Side-chain requirements of a helical minibinder against YtxJ

A site that mixes charged, polar and nonpolar groups poses a chemical problem: a binder must cover the nonpolar surface while compensating any polar group that it strips of water. The site considered here, on the bacillithiol system redox-active protein YtxJ from Acidobacteriota, is of this kind, and it is formed largely by loops. No binding has been measured; the structures and the outcomes drawn from them are all computed.

The target sequence is: MPANFVTIESLDSLDALFDRSFSHPVVIFKHSNSCGISAHVMEQIAGVDHVVNVVVVQTNRDISNAVETRTGHRHQSPQAFVIRNGKAVYHATHYGIDADAIDASLRP

The starting minibinder, of 89 residues, is: DAEERAMREDIQLVLVFLRQAKQQQRNLAREYRQAVAAYERAKGASGPGSPAAKDLEDLIRMLAAEYRSAEDEDAQIRRRLRYLRRRLQ

Backbone model:
């Protein structure tokens, strides 16, 4: 995994990230271990100069489901969000995920 | 030329992704059928409201969502493939 990627490993950590989004934007990436597009997109967004918080769907279905509930976007993989004030201000899936767009969404 | 060669290499990579997406769909369909069979057994043994039956119901729902995502992925890959092939014509 790229050095700026951090795995979300508990529902408590996910909750803390959404709370943090009221002060600083948060990047969430939903990754599938069995999806070539997901690995490909992960490599493309590794250049984003920001922590990317990763949910690995196969190992953390409860966290993946919670992201769907919290954002209102149905599950996809790969799927990327930028969260501000508890809401997704950027959302894209598959080939629509764009590192420059994520960077733009991270700027004030 | 170099641009044409790069697009042909992209097509080969996209075909690999398509094969993986189809394999993922087969694997998820199998897991879904296994979860349904386990759910029917749990209903018979412990009742539809039992914790085991409810956990399996949640798993079935999540597997269905993952399968829909794999179908959407397949569609995205096919769209990308059509784009690349048109660029080569």
């Amino acid at each position: 995994m790229p050095a700026n990627f951090v795995t979300i490993e508990s529902l408590d950590s996910l909750d803390a990230l959404f709370d943090r989004s009221f002060s600083h934007p948060v990047v969430i990436f939903k990754h599938s271990n069995s999806c070539g597009i997901s690995a490909h997109v992960m490599e493309q967004i590794a250049g984003v100069d920001h922590v990317v918080n990763v949910v690995v769907v196969q190992t953390n279905r409860d966290i993946s489901n919670a992201v769907e509930t919290r954002t209102g976007h149905r599950h996809q993989s790969p799927q990327a969000f930028v969260i501000r004030n508890g809401k997704a201000v950027y959302h894209a899936t598959h080939y629509g995920i764009d590192a420059d767009a994520i960077d733009a969404s991270l700027r004030p | 030329d170099a641009e044409e060669r790069a697009m042909r290499e992209d097509i080969q990579l996209v075909l690999v992704f398509l094969r993986q997406a189809k394999q993922q769909q087969r694997n998820l369909a199998r897991e879904y059928r296994q979860a349904v069979a386990a759910y029917e057994r749990a209903k018979g043994a412990s009742g539809p409201g039992s914790p085991a039956a409810k956990d399996l119901e949640d798993l079935i729902r999540m597997l269905a969502a993952e399968y829909r995502s794999a179908e959407d992925e397949d569609a995205q890959i096919r769209r990308r493939l059509r784009y690349l092939r048109r660029r080569l014509q």

In the starting model, the first binder helix places Phe17 against Gly36, Ile37 and His40 of the target. The second supplies most of the interface, from Met62 beside target Arg61 to Arg80 beside target Tyr95. Each mutant is made from, and compared with, the best design so far, called the template.

(1) On this prediction, changing binder aspartate 72 to glutamate would make binding no different. Asp72, on the second helix, forms a salt bridge with target Arg74 and a hydrogen bond with target Gln76. The longer glutamate gives up both bonds but lies against target Gln76 and His94, and this packing may offset the loss. The template keeps aspartate.

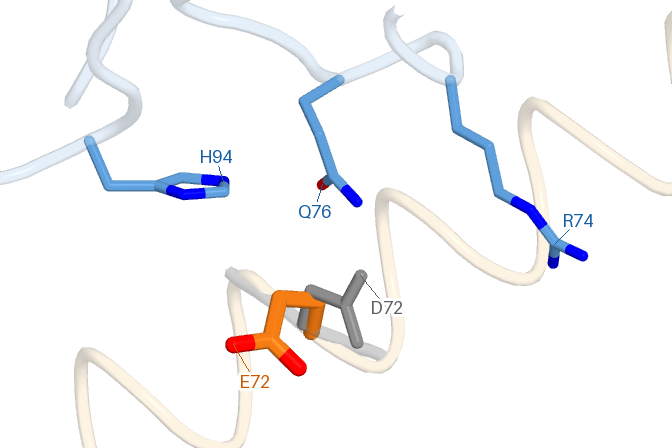
Aspartate 72 to glutamate, with the old side chain in gray, the new one in orange, and target Arg74, Gln76 and His94 in blue. Here and below, any dashes link polar atoms that lie close in one sampled model; a bond that most other predictions lack is treated as absent in the text.

(2) Glutamate 66 to aspartate on the binder leaves predicted binding level with the template. Glu66, on the second helix, rests against target Val57 and Arg61 and pairs with the arginine's charge. Aspartate loses the packing but keeps the salt bridge and gains a hydrogen bond to target His75, while binder Ser69 loses its bond to target Gln76. A shorter acid appears adequate, although it is not carried forward.

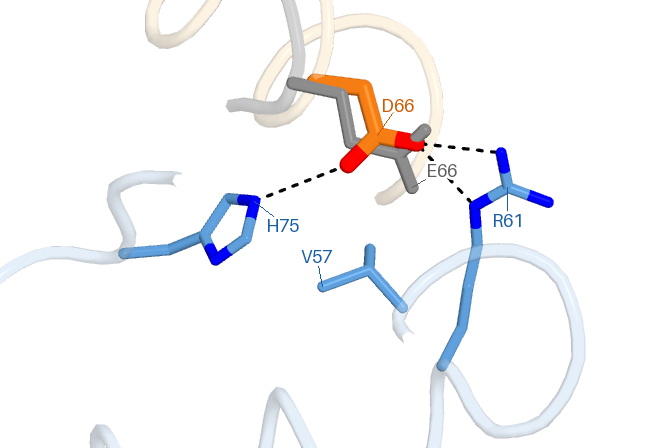
Glutamate 66 to aspartate, beside target Val57, Arg61 and His75.

(3) Modelling glutamate 66 to leucine suggests far poorer binding to the target. The contacts with target Val57 and Arg61 give way to a complex with no reliable arrangement. Since aspartate is tolerated here, loss of the carboxylate is a likelier cause than loss of reach.

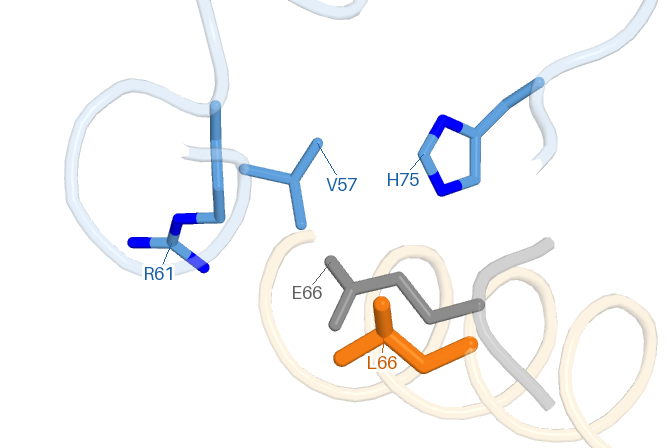
Glutamate 66 to leucine, with target Val57, Arg61 and His75.

(4) Isoleucine 77 to glutamate gives essentially no change in predicted binding. Ile77, on the second helix, packs against target Ile37, whereas glutamate only grazes target Tyr95, and the binder shifts its position. Binder Phe17 leaves target Gly36, Ile37 and His40 for Tyr95, binder Gln20 hydrogen-bonds to that tyrosine, and binder Gln24 meets target Cys35. The new contacts may compensate for the old, and the template stands.

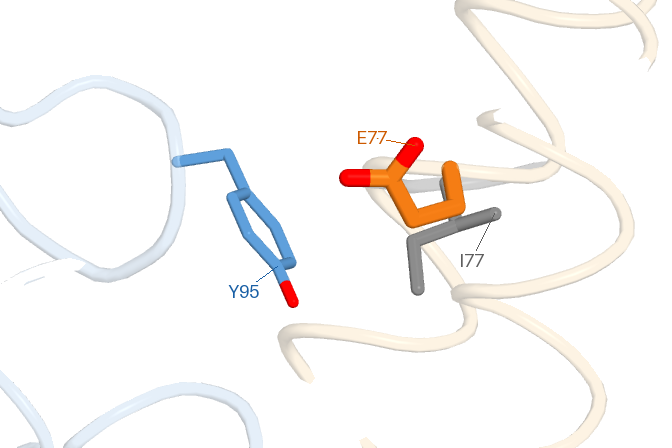
Isoleucine 77 to glutamate near target Tyr95, with the old binder superimposed on the new pose.

(5) With methionine 62 changed to glutamate, the modelled interface is likely worse than that of the template. Met62 lies against target Arg61, and although an acid might seem a natural partner for arginine, the mutant cannot be placed with confidence. The position may call for nonpolar packing more than for a complementary charge.

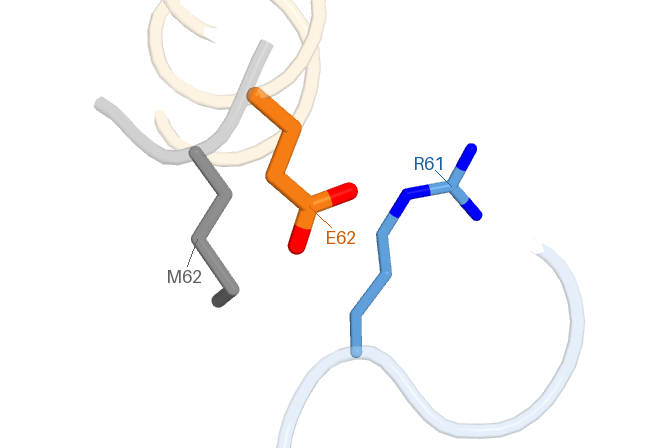
Methionine 62 to glutamate, next to target Arg61.

(6) When alanine 65 is changed to histidine, binding to the target drops, according to the model. Ala65, on the second helix, makes only glancing contact with target His75, and the mutant has no well-defined binding mode. An imidazole ring may be too large for the space around the methyl group, though no contact establishes this.

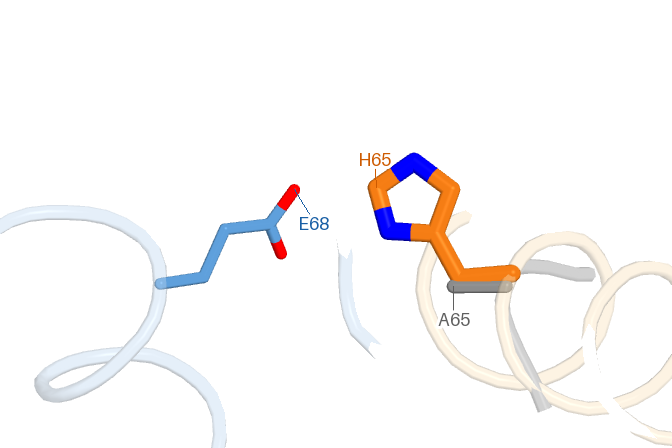
Alanine 65 to histidine, shown with target Glu68.

(7) Changing isoleucine 77 to valine would, on this prediction, leave binding much as it is. Valine is one carbon smaller but still reaches target Ile37, so the extra carbon of isoleucine seems to add little. Isoleucine remains in the template.

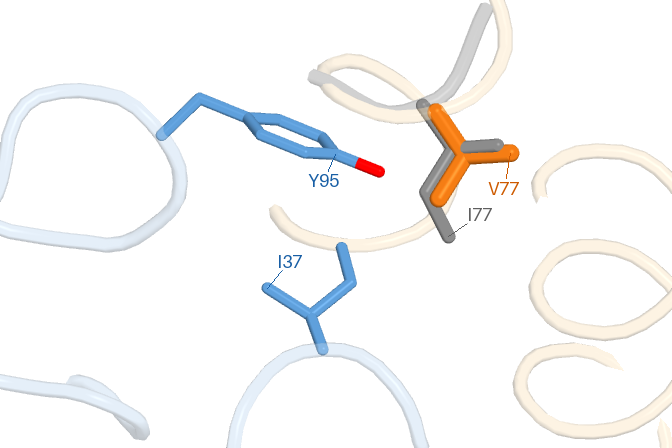
Isoleucine 77 to valine, with target Ile37 and Tyr95.

(8) Serine 69 to leucine on the binder brings predicted binding far below that of the template. Ser69 sits midway along the contact face of the second helix, packing against target Gln76 and hydrogen-bonding to it and to the backbone of target Ser77. With leucine, no dependable complex emerges. The replacement removes the hydroxyl and adds bulk, and either could be responsible.

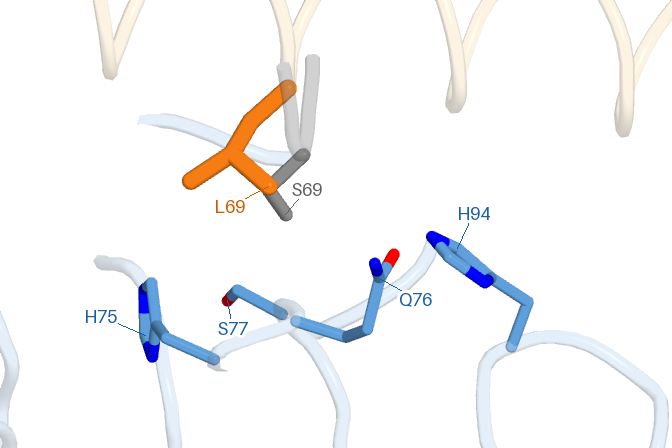
Serine 69 to leucine, among target His75, Gln76, Ser77 and His94.

(9) The calculation for serine 69 to glutamate suggests much poorer binding to the target. Glutamate can accept hydrogen bonds, yet the model finds no settled arrangement to replace serine's contacts with target Gln76 and Ser77. As both a nonpolar and a charged replacement fare badly, the position probably needs a small side chain, perhaps the hydroxyl specifically.

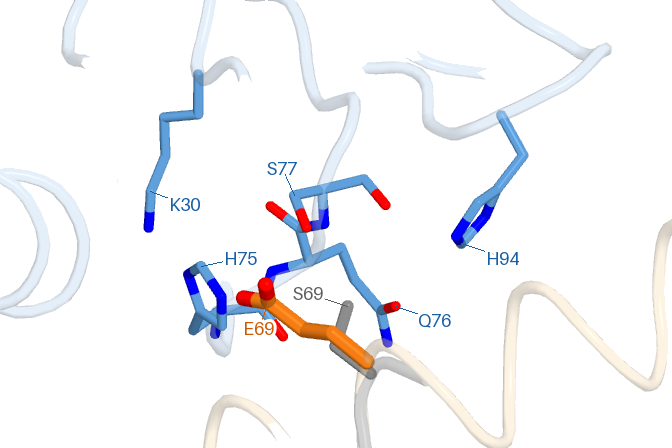
Serine 69 to glutamate, with the mutant superimposed on the earlier design's pose beside target Lys30, His75, Gln76, Ser77 and His94.

(10) Glutamate 73 to methionine gives a far better predicted binder. From the second helix, both side chains pack against target Cys35, Ile37 and His94, but methionine presumably does so without the cost of burying a charge in partly nonpolar surroundings. Elsewhere, binder Met62 gains target Val57 and Gln58, binder Phe17 exchanges target Gly36 for Tyr95, and binder Glu66 loses its salt bridge with target Arg61. This mutant becomes the template.

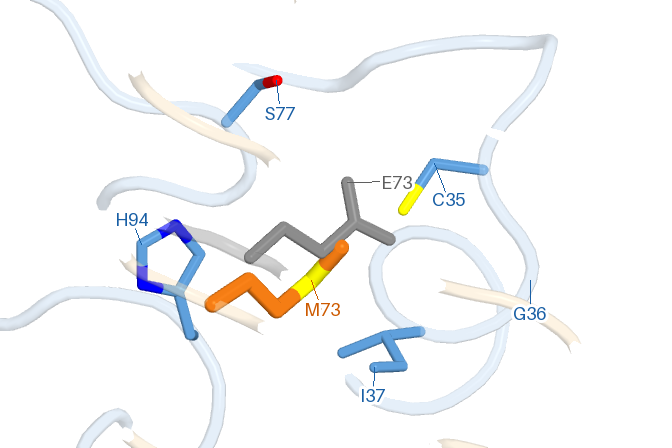
Glutamate 73 to methionine, with target Cys35, Gly36, Ile37, Ser77 and His94.

(11) For binder glutamine 76 to tryptophan, the computed interface is likely worse than the template's. This second-helix glutamine now lies against target Tyr95 and hydrogen-bonds to its backbone. Tryptophan keeps the packing without the bond, and binder Met73, Ile77 and Arg80 lose contact with target Cys35, Ile37 and Tyr95, respectively. The large indole may hold its neighbours away from the surface.

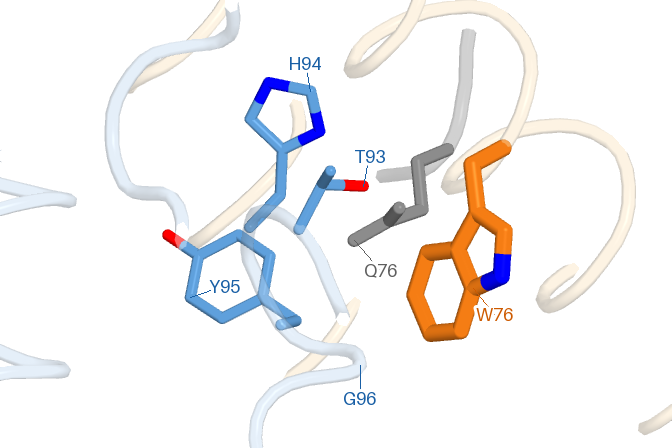
Binder glutamine 76 to tryptophan, beside target Thr93, His94, Tyr95 and Gly96.

(12) On changing glutamine 20 to methionine, modelled binding holds steady. Gln20, on the first helix, only brushes target Gly36 and Ile37 in this template. Methionine packs against both, but binder Ile77 loses its own contact with Ile37, so one contact may simply substitute for another. The replacement is not kept.

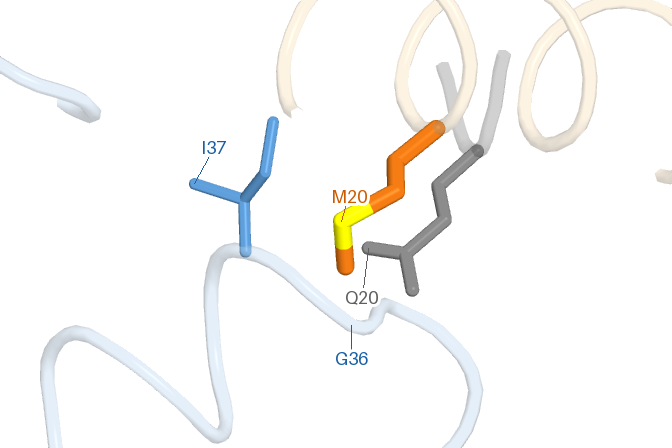
Glutamine 20 to methionine, with target Gly36 and Ile37.

(13) On this prediction, glutamate 66 to glutamine would make binding far weaker. Glu66 now hydrogen-bonds to target Ser32, His75 and Ser77 and packs against Val57, whereas glutamine scarcely reaches Val57 and His75. Binder Ala65 gains contact with target His75, but binder Met62 loses target Val57 and Gln58, and binder Gln76 loses its packing against target Tyr95. Because the amide is nearly the size of the acid, the result points to the carboxylate itself.

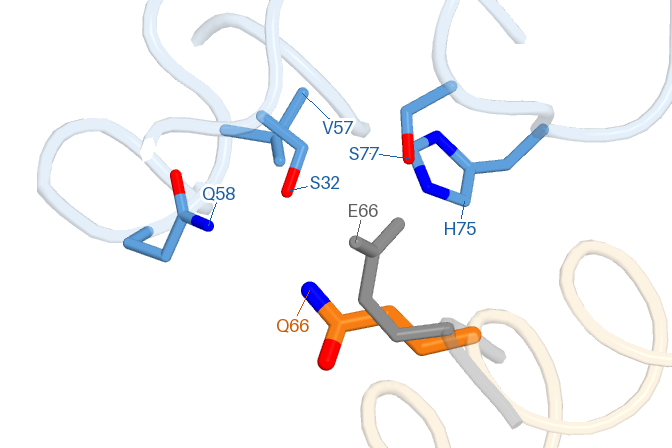
Glutamate 66 to glutamine, among target Ser32, Val57, Gln58, His75 and Ser77.

(14) Modelling binder glutamine 76 to asparagine suggests poorer binding to the target. The amide is preserved on a chain one methylene shorter, and the packing and backbone hydrogen bond at target Tyr95 give way to marginal contact with target Thr93 and His94. Taken with the tryptophan mutant, this implies a need for a polar group at the proper reach.

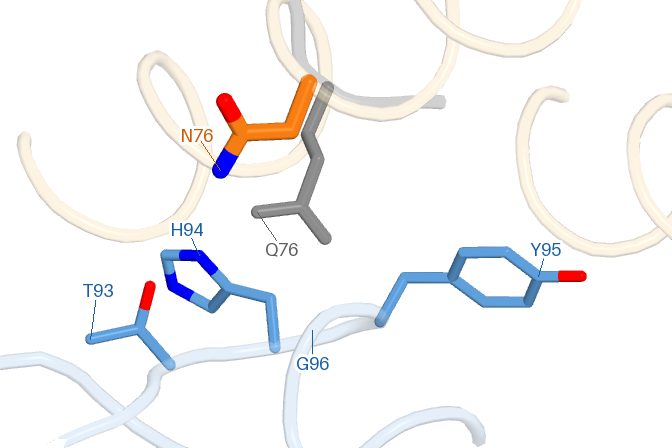
Binder glutamine 76 to asparagine, with target Thr93, His94, Tyr95 and Gly96.

(15) Glutamate 66 to isoleucine yields a far worse binder in the prediction. A branched hydrocarbon cannot reproduce the hydrogen bonds to target Ser32, His75 and Ser77, and the placement of the binder becomes uncertain. This agrees with the leucine and glutamine mutants, which also lack the acid.

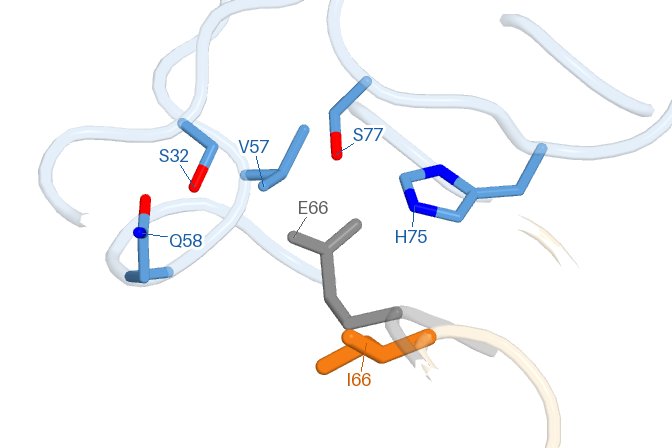
Glutamate 66 to isoleucine, with target Ser32, Val57, Gln58, His75 and Ser77.

(16) With methionine 62 changed to phenylalanine, the modelled interface is likely better than that of the template. The ring meets the same target residues as methionine, Val57, Gln58 and Arg61, while binder Glu66 and Gln76 lose their packing against target Val57 and Tyr95, respectively. The contacts alone do not explain the gain, though a flat, rigid ring may cover this patch more effectively. Phe62 joins Met73 in the template.

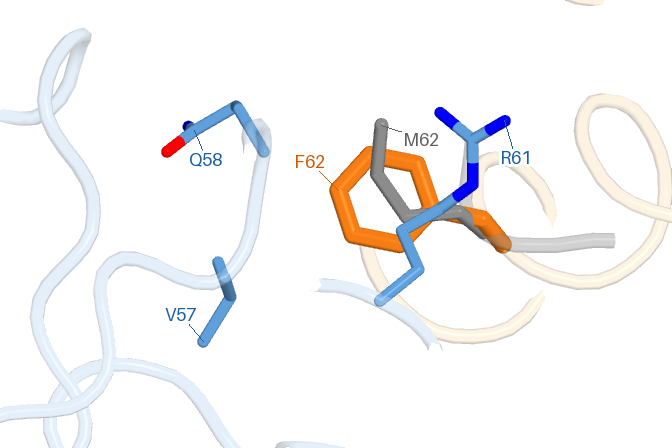
Methionine 62 to phenylalanine, beside target Val57, Gln58 and Arg61.

(17) When isoleucine 77 is changed to leucine, binding rises, according to the model. Leucine keeps the contact with target Ile37 and adds one with target Tyr95. Binder Asp10 also comes against that tyrosine, while binder Gln76 ceases to pack against target His94. Branching farther from the backbone probably lets leucine span Ile37 and Tyr95, which isoleucine, valine and glutamate do not. Leu77 is carried forward.

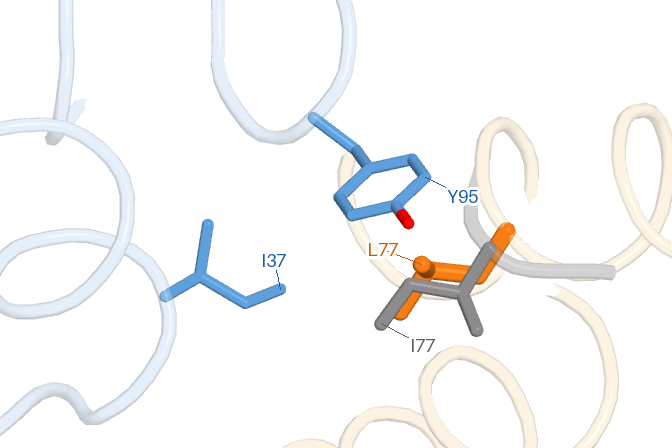
Isoleucine 77 to leucine, with target Ile37 and Tyr95.

(18) Proline 51 to glutamate on the binder leaves expected binding flat relative to the template. The position lies near the start of the second helix, and neither residue makes a persistent contact with the target, which probably accounts for the indifference. Proline stays.

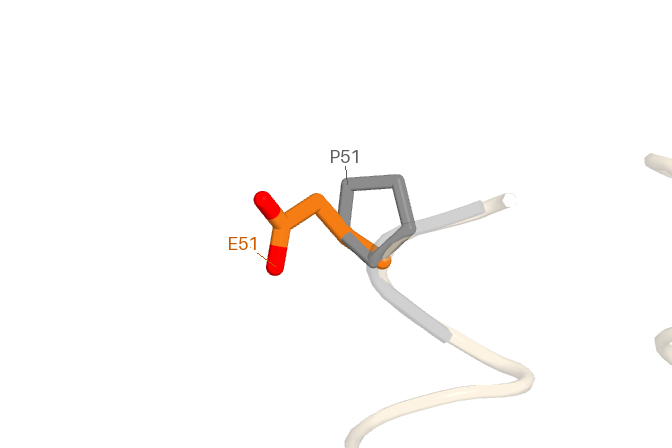
Proline 51 to glutamate, with no target residue near enough to be drawn.

(19) The calculation for leucine 13 to methionine suggests unchanged binding to the target. Both side chains extend from the first helix to lie against target Tyr95, and these similarly sized nonpolar groups appear interchangeable here. The template retains leucine.

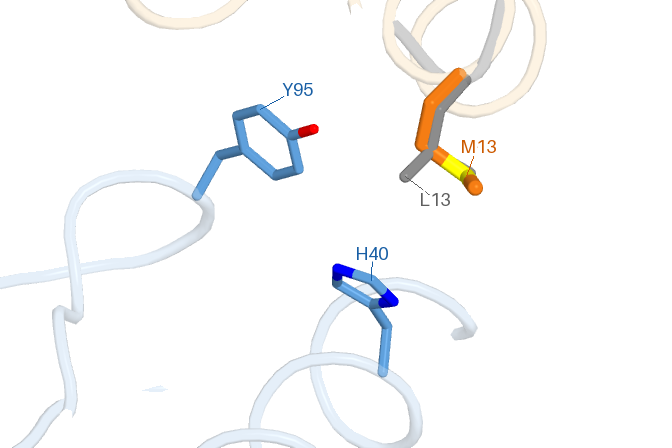
Leucine 13 to methionine, with target His40 and Tyr95.

The best design of the series carries glutamate 73 to methionine, methionine 62 to phenylalanine and isoleucine 77 to leucine. It is predicted to bind far better than the starting design, and its interface is modelled with confidence.

Its sequence is: DAEERAMREDIQLVLVFLRQAKQQQRNLAREYRQAVAAYERAKGASGPGSPAAKDLEDLIRFLAAEYRSAEDMDAQLRRRLRYLRRRLQ

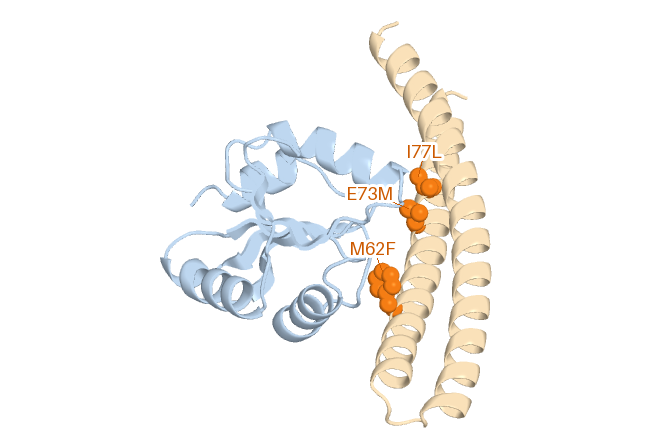
The final complex, with the target in pale blue, the binder in pale orange, and the side chains that differ from the start as orange spheres.

Against this target, the predictions favor a helical face with a polar centre and nonpolar flanks. At the centre, binder position 66 needs a carboxylate, which in the final model hydrogen-bonds to target His75 and Ser77, and position 69 favors the small serine, bonded to target Gln76, His94 and the Ser77 backbone. On one flank, phenylalanine at 62 covers target Val57, Gln58 and Arg61. On the other, methionine at 73, the source of the largest predicted gain, lies against target Cys35, Ile37 and His94, while leucine at 77 spans target Ile37 and Tyr95. Binder Asp10, Leu13, Val14, Phe17 and Arg80 also gather around that tyrosine, and glutamine at binder position 76 has the reach to bond with the target backbone at Thr93, Tyr95 and Gly96.

The predictions most strongly disfavor removing the acid at binder position 66, putting a larger side chain at 69, or leaving glutamate at 73. They also argue against glutamate at 62, histidine at 65, and either a bulky ring or a shortened amide at 76.